# Mutating a nanobody against a RelE/ParE family toxin

The target is a type II toxin-antitoxin system RelE/ParE family toxin from Gammaproteobacteria.

Target sequence: MGNQSTTIRITKTFDNTVDSAISHLALYTNEDDVIDRVIALINHFETHVLDNPYIYSRCIELTQLGVASVREFNYDGFRILYEVQKNRDDSLTIEVLLLLLQNQSIQNQLIEHCLLYK

Starting nanobody, numbered sequentially along the chain: QVQLQESGGGLVQPGGSLRLSCAASGLTIDDYNMGWFRQAPGKEREFVAMIFARRGLTDYADSVKGRFTISRDNGKNTVYLQMDSLKPEDTAVYYCAAQDPYELQHRSEEAYDSWGQGTQVTVSS

Predicted complex (target, then binder):
Amino acid sequence: MGNQSTTIRITKTFDNTVDSAISHLALYTNEDDVIDRVIALINHFETHVLDNPYIYSRCIELTQLGVASVREFNYDGFRILYEVQKNRDDSLTIEVLLLLLQNQSIQNQLIEHCLLYK
Amino acid sequence: QVQLQESGGGLVQPGGSLRLSCAASGLTIDDYNMGWFRQAPGKEREFVAMIFARRGLTDYADSVKGRFTISRDNGKNTVYLQMDSLKPEDTAVYYCAAQDPYELQHRSEEAYDSWGQGTQVTVSS
């Protein structure tokens, strides 16, 4: 519902977390393969979140810290944290906040990247 | 104002190669997501390839992956599409486009704000 009026925006912080994830995984496998996985992740995220922006669960770690607006998409060992914002014209903007590896601490990533978050 | 000017199209035999260029003014190509789309007669405009701002990650449509290569020269502010192993189904008008680097949906033409006029590529025996 509403896919035609839905846009997806990222932040500088998200870009930084993508770079960090690629750099980390490239220590253990071929960098081109890591990049292919990240591109596949982004395309898969776009397809599913545009179809159903609210379908994915809220991020438990952030909910426990009093932030209930952030949702979590999980795919291929990655976590994408995002919010859905309703615009004045009732269209939706999906704000993509962070990319994490499945075993990474949200707290550590916020500390590392919090000054760059837009 | 932003202007994107494609060149390098033409007539080529199947199996041949062409290199398209997109010269940009009014924006710095390193700061934008830059893409190529194409439109065959009677068909919708479709995604071909794109290169993300700054880090330069790339994505390709399945139909061209392995045959086409997108690249850029920041010194010339120009984006390239190297097209190898061309097929008759590659015949189309090819468009260069620019997208806000903080927007996703990089395969969707609606997410691109600036467009060139297009260059014709014809692959015929």
């Amino acid at each position: 519902m509403g896919n035609q009026s839905t846009t997806i925006r990222i932040t500088k912080t998200f870009d930084n977390t993508v770079d960090s994830a690629i750099s980390h995984l490239a220590l253990y496998t071929n960098e081109d393969d890591v990049i292919d996985r990240v591109i596949a992740l982004i395309n898969h995220f776009e397809t599913h979140v545009l179809d159903n922006p609210y379908i994915y669960s809220r991020c438990i770690e952030l909910t426990q810290l009093g932030v209930a607006s952030v949702r979590e998409f999980n795919y291929d060992g990655f976590r994408i944290l995002y919010e859905v914002q309703k615009n004045r014209d009732d269209s939706l903007t999906i704000e993509v906040l962070l990319l994490l590896l499945q075993n990474q601490s949200i707290q550590n990533q916020l500390i590392e990247h919090c000054l760059l978050y837009k | 104002q932003v202007q994107l000017q494609e060149s390098g199209g033409g007539l080529v035999q199947p199996g041949g190669s062409l290199r398209l260029s997109c010269a940009a003014s009014g924006l710095t190509i390193d700061d934008y997501n830059m893409g190529w789309f194409r439109q065959a007669p009677g068909k919708e405009r479709e995604f071909v390839a794109m290169i993300f701002a700054r880090r330069g990650l790339t994505d390709y449509a399945d139909s061209v992956k392995g045959r086409f290569t997108i690249s850029r020269d920041n010194g010339k502010n120009t984006v390239y599409l190297q097209m190898d192993s061309l097929k008759p189904e590659d015949t189309a008008v090819y468009y260069c486009a620019a997208q806000d680097p903080y927007e996703l949906q990089h395969r969707s033409e609606e997410a691109y704000d600036s467009w060139g006029q297009g260059t014709q590529v014809t692959v015929s025996s």

All structures here are computed, and every reported effect rests on a prediction of the interface rather than a measurement.

## 1. D59->L and L104->M

With D59->L and L104->M, the predicted association with the target deteriorates sharply. In the parent sequence, D59 in CDR2 lies against target I39 and hydrogen-bonds to target N43. L104 in CDR3 pairs its backbone with the target strand at I8, while its side chain meets target I8, I10, I42 and E46.

The variant has no reliable docked position, so there are no new contacts to inspect. Leucine cannot make the aspartate's hydrogen bond, and methionine is longer and more flexible than leucine, so either could be responsible. We keep the starting sequence.

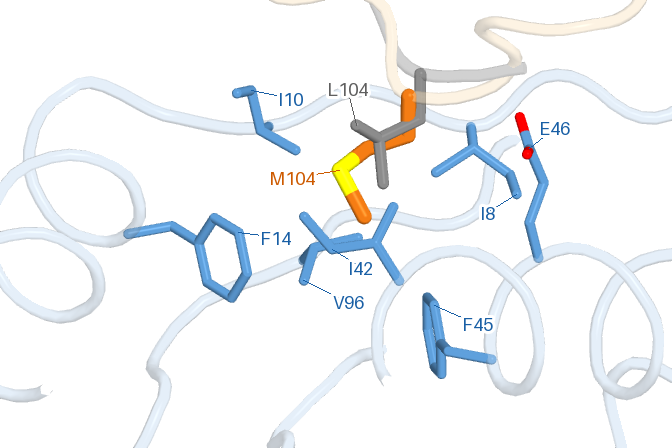
L104->M near target I8, I10, I42, F45 and E46, with the old side chain gray, the new one orange and target residues blue. The close-ups each come from a single predicted structure, whose polar contacts are dashed; only those that persist from model to model count as bonds in the text.

## 2. E103->I and S108->R

Note that E103->I with S108->R, both in CDR3, is expected to strengthen the complex. The glutamate only grazes target I8 and R9, whereas isoleucine rests against R9. The serine has no consistent partner, but arginine reaches target L50. Nearby, binder L104 exchanges target E46 for F45, and binder Q105 trades its backbone hydrogen bond to E46 for close packing against it.

A β-branched residue may suit this strand-pairing stretch, and arginine adds reach, though I cannot separate their contributions. This variant becomes the parent sequence.

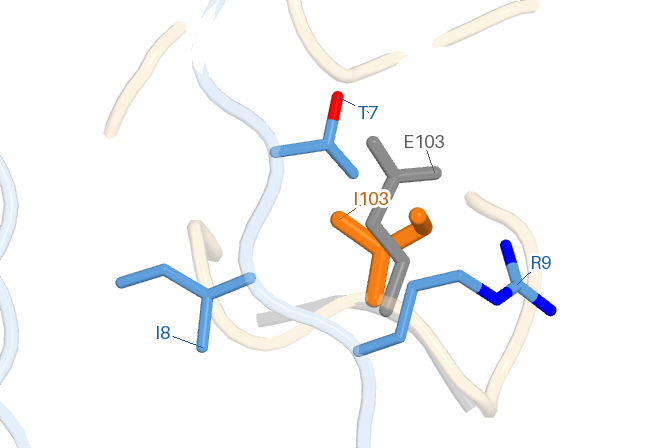
E103->I beside target T7, I8 and R9.

## 3. L57->Q

The predicted affinity of the L57->Q variant comes out far behind that of the parent sequence. This CDR2 leucine sits against target I22, I35 and I39, a hydrophobic patch on the helices. Glutamine loses I22 and only brushes the other two. Its polar amide is probably a poor match for a surface that offers only hydrocarbon, and leucine stays.

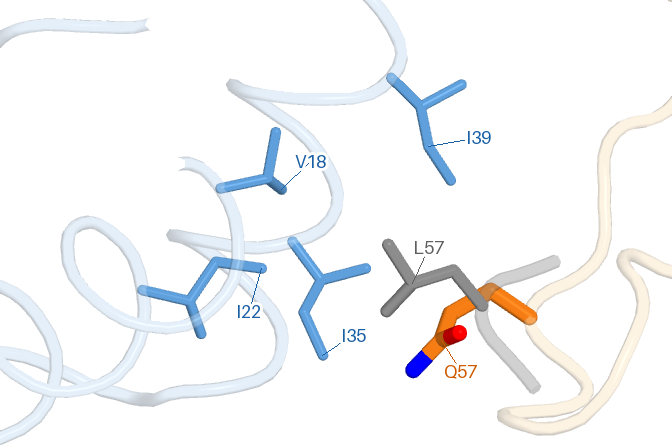
L57->Q among target V18, I22, I35 and I39.

## 4. R55->K and D100->I

R55->K with D100->I gives a much worse binder in the prediction. Both original residues form salt bridges, R55 in CDR2 with target D19 and D100 in CDR3 with target R9. After the mutations, the model cannot place the nanobody with any certainty.

Lysine keeps the charge but lacks arginine's broad hydrogen-bonding group, while isoleucine puts a hydrophobic side chain where an acid was. I cannot tell which matters more, and neither is kept.

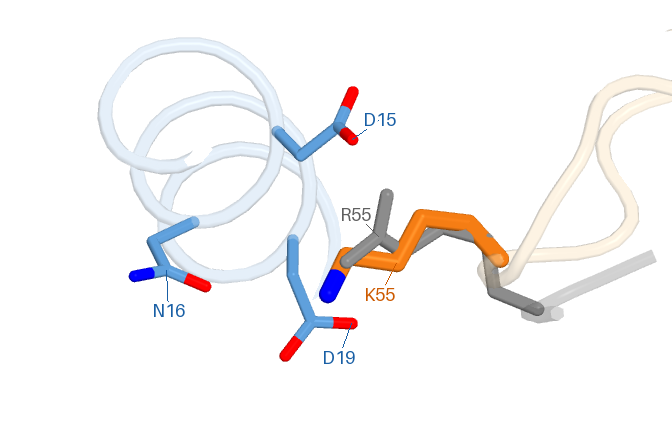
R55->K near target D15, N16 and D19.

## 5. R55->E and R107->Q

Due to R55->E and R107->Q, the modelled interaction is undermined. Glutamate at 55 still lies against target D19, but the salt bridge gives way to like charges at close range. In CDR3, R107 is only marginally in touch with target N43, and glutamine is similarly distant from N43 and E46. Repulsion is the likelier explanation, although the pair does not isolate it. The parent sequence stands.

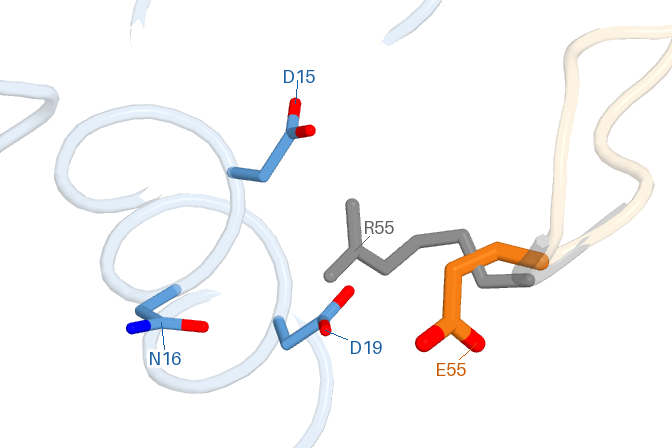
R55->E near target D15, N16 and D19.

## 6. Y102->V and L104->Y

With Y102->V and L104->Y in CDR3, the computed association falls off steeply. Both positions keep their backbone hydrogen bonds, to target I10 and I8 respectively. However, valine gives up the tyrosine's side-chain contacts with target I10 and T11. The new tyrosine at 104 retains target I8, I10 and I42 but meets F14 instead of F45. The binder also loses the D100 bridge to target R9 and the R108 contact with target L50.

Backbone pairing alone appears insufficient. Shrinking one side chain while enlarging another may unsettle the loop, and both mutations are dropped.

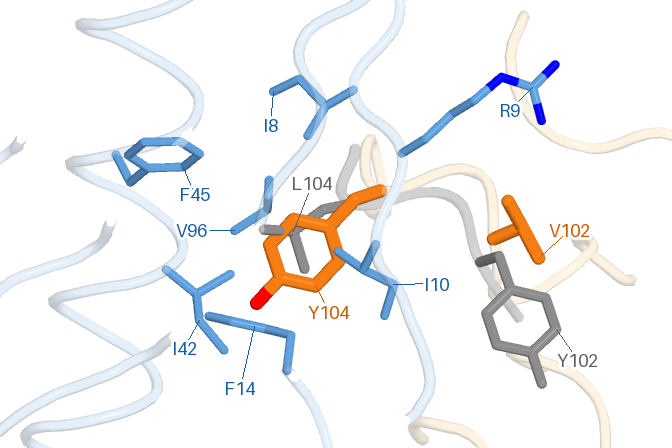
Y102->V and L104->Y with target I8, R9, I10, F14, I42 and F45.

## 7. F52->R and Q105->Y

The combination of F52->R and Q105->Y is expected to weaken the complex greatly. F52 in CDR2 rests on target I39, whereas arginine leaves that residue and only skims target I10. Q105 in CDR3 hydrogen-bonds to the target backbone at T6 and I8. Tyrosine remains against target I8, E46 and L50, but loses those bonds and the contact with T7. Binder R108 also leaves target L50.

A charge probably suits the I39 surface poorly, and a ring cannot reproduce the amide's hydrogen bonding. Either could account for the drop, and we keep neither.

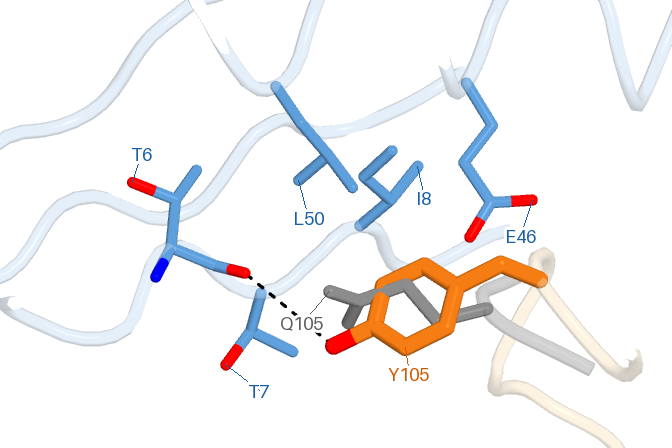
Q105->Y among target T6, T7, I8, E46 and L50.

## 8. A53->S and L57->M

The modelled affinity of the variant with A53->S and L57->M, both in CDR2, comes out about even with the parent sequence. Neither alanine nor serine at 53 engages the target consistently. Methionine keeps target I35 and I39 but lets go of I22, and binder R54 settles against target D15. Unlike glutamine, methionine preserves the hydrophobic character of position 57, which may be why it is tolerated. The parent sequence is unchanged.

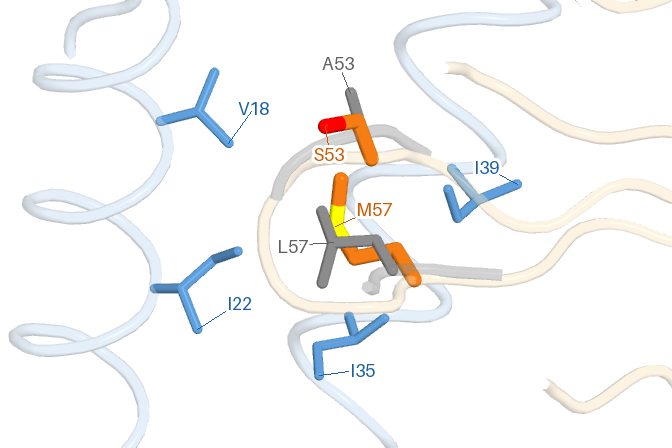
L57->M beside target V18, I22, I35 and I39.

## 9. R54->N and L104->I

R54->N with L104->I yields a worse predicted binder. At 54 in CDR2, asparagine lies against target D15, which arginine scarcely reaches in the parent sequence. Isoleucine at 104 keeps the backbone bond to target I8 and the same neighbors, I8, I10, I42 and F45. The contacts do not explain the decline, though the different branching could subtly alter the fit. Neither mutation goes forward.

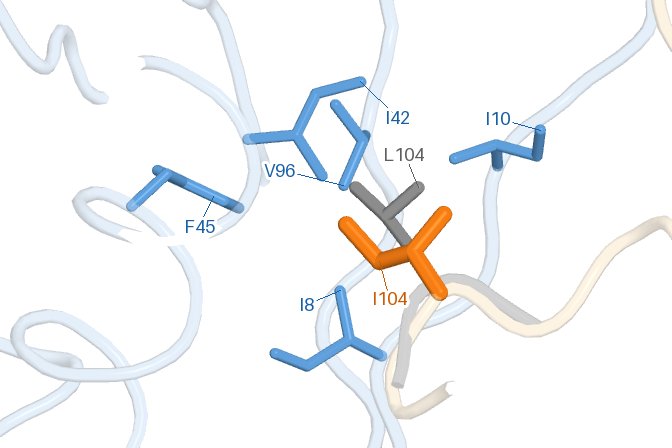
L104->I among target I8, I10, I42, F45 and V96.

## 10. R54->F

Thanks to R54->F, the computed interaction is reinforced. Where arginine only glances off target D15, phenylalanine lies across D15, V18 and D19. Acidic neighbors might seem to call for arginine, but the broad ring apparently gains more by covering this helical surface, including the hydrophobic V18. This single mutation makes the new parent sequence.

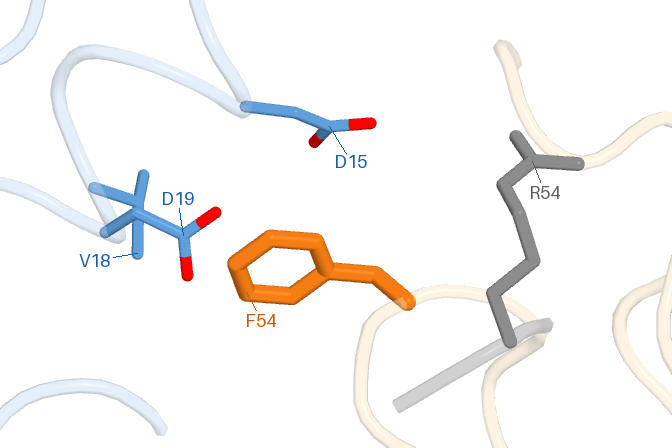
R54->F at target D15, V18 and D19, with the earlier binder superimposed on the new pose.

## 11. R55->M

With R55->M, the association seems to deteriorate in the model. In the current parent sequence, R55 bridges to target D19 and E31 and lies along I22. Methionine instead contacts target V18 and I42, with a backbone hydrogen bond to D15.

The surroundings rearrange too. Binder F52 loses target I39, and F54 loses V18 and D19, while binder L57 picks up target I22 and binder K65 bridges to target D36. These gains apparently fail to compensate. Arginine probably helps position CDR2 through its salt bridges, so it stays.

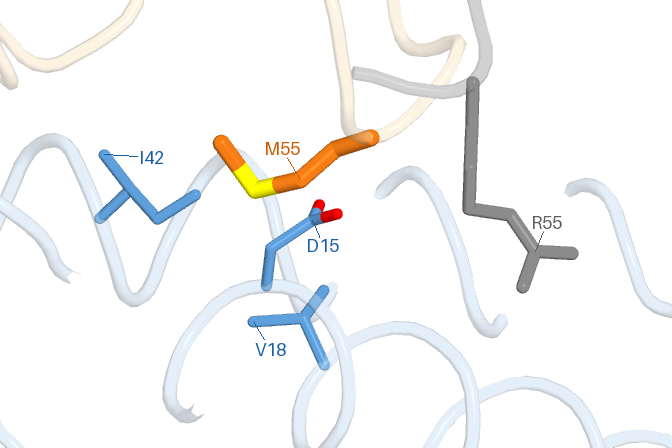
R55->M with target D15, V18 and I42, the earlier binder overlaid on the new pose.

## 12. L57->M and A111->K

Together, L57->M and A111->K are expected to strengthen the complex. Methionine touches target I35 and I39, just as leucine does in this parent sequence. A111 in CDR3 has no steady partner, but lysine hydrogen-bonds to target T7 and the backbone of T6. Binder R108 loses its contact with target L50.

The lysine's added grip on the start of the target strand is the more plausible source of the gain, although it is never tested alone. Both mutations enter the parent sequence.

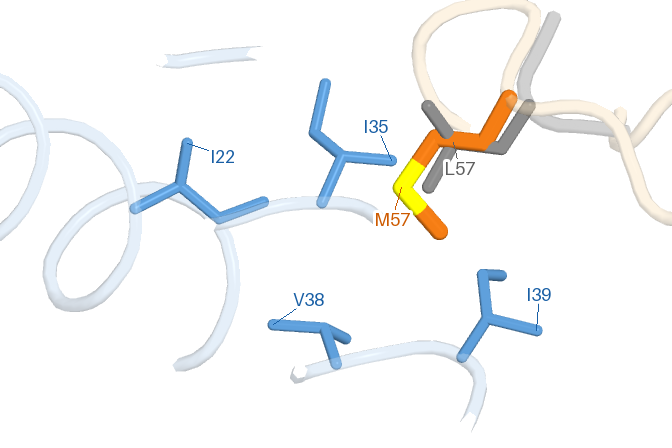
L57->M against target I22, I35, V38 and I39.

## 13. D100->W and L104->A

The predicted affinity with D100->W and L104->A falls far behind the parent sequence, and no trustworthy binding arrangement emerges. Tryptophan puts a bulky ring in place of the acid facing target R9. Alanine could still pair through its backbone, but is too short to fill leucine's place among target I8, I10, I42 and F45. Crowding at one position or a cavity at the other could explain the result, and both mutations are discarded.

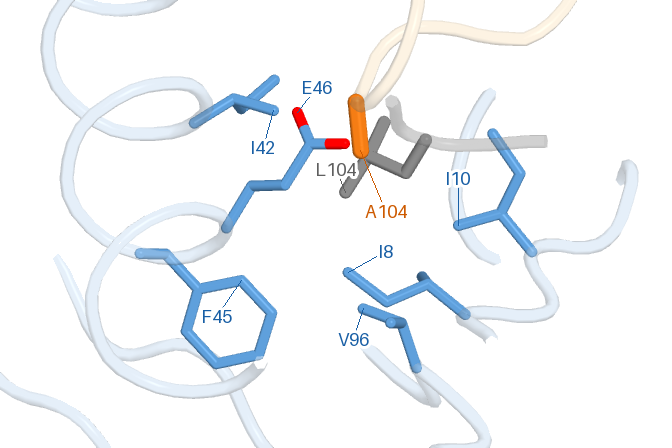
L104->A amid target I8, I10, I42, F45, E46 and V96.

## 14. F54->V and M57->L

F54->V with M57->L makes for a worse binder by prediction. Valine holds target D15 but loses the phenylalanine's contacts with V18 and D19. Leucine at 57 keeps target I35 and I39 and adds I22. Since leucine and methionine look broadly interchangeable in variant 8, I suspect the reduced coverage at 54. We retain F54 and M57.

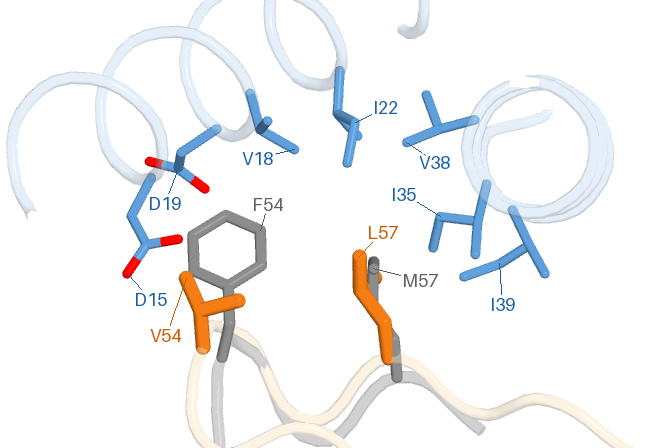
F54->V and M57->L with target D15, V18, D19, I22, I35, V38 and I39.

## 15. D100->E

After D100->E, the modelled interaction is essentially undisturbed in strength. Yet the longer glutamate loses the salt bridge to target R9 and finds no other stable partner. Binder Y102 also loses target T11, and binder I103 loses R9. The contacts do not account for this tolerance, but it suggests that the bridge is dispensable, and that its loss alone does not explain variants 4 and 13. Aspartate is retained.

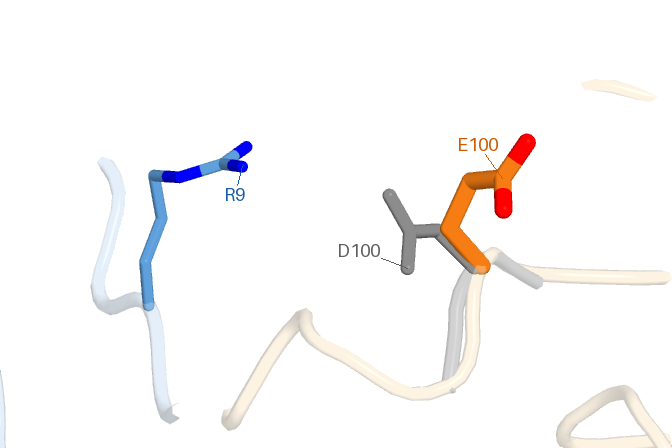
D100->E beside target R9.

## The resulting design

The best design is variant 12, carrying R54->F, L57->M, E103->I, S108->R and A111->K. It is predicted to bind far better than the starting nanobody, with a confidently modelled interface in which binder R108 forms a salt bridge to target E46.

Final sequence: QVQLQESGGGLVQPGGSLRLSCAASGLTIDDYNMGWFRQAPGKEREFVAMIFAFRGMTDYADSVKGRFTISRDNGKNTVYLQMDSLKPEDTAVYYCAAQDPYILQHRREEKYDSWGQGTQVTVSS

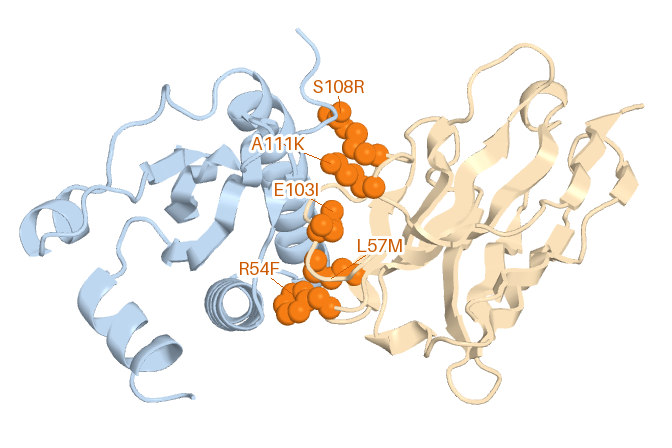
The whole final complex, with the target pale blue, the binder pale orange and side chains that differ from the start as orange spheres.

## What the target wants from a binder

Along the target's T6 to T11 stretch, the predictions favor a CDR3 that pairs backbone to backbone through binder positions 102 and 104. The best design adds a tyrosine at 102 over target I10 and T11, and a leucine at 104 among I8, I10, I42 and F45. Q105 and K111 supply hydrogen bonds around target T6 to I8, and I103 and R108 are favored as a pair. Binder position 100 accepts either acid.

On the helices, the predictions favor a broad ring at binder position 54 over target D15, V18 and D19, and arginine at 55 to meet D19 and E31. Leucine or methionine at 57 covers target I35 and I39, with binder F52 also on I39 and D59 bonding to N43.

They argue against a polar amide at 57 and against replacing R55. Every variant altering F52, D59, Y102, L104 or Q105, or making position 100 hydrophobic, also fares worse in the predictions, but each carries a second mutation, so those warnings are less certain.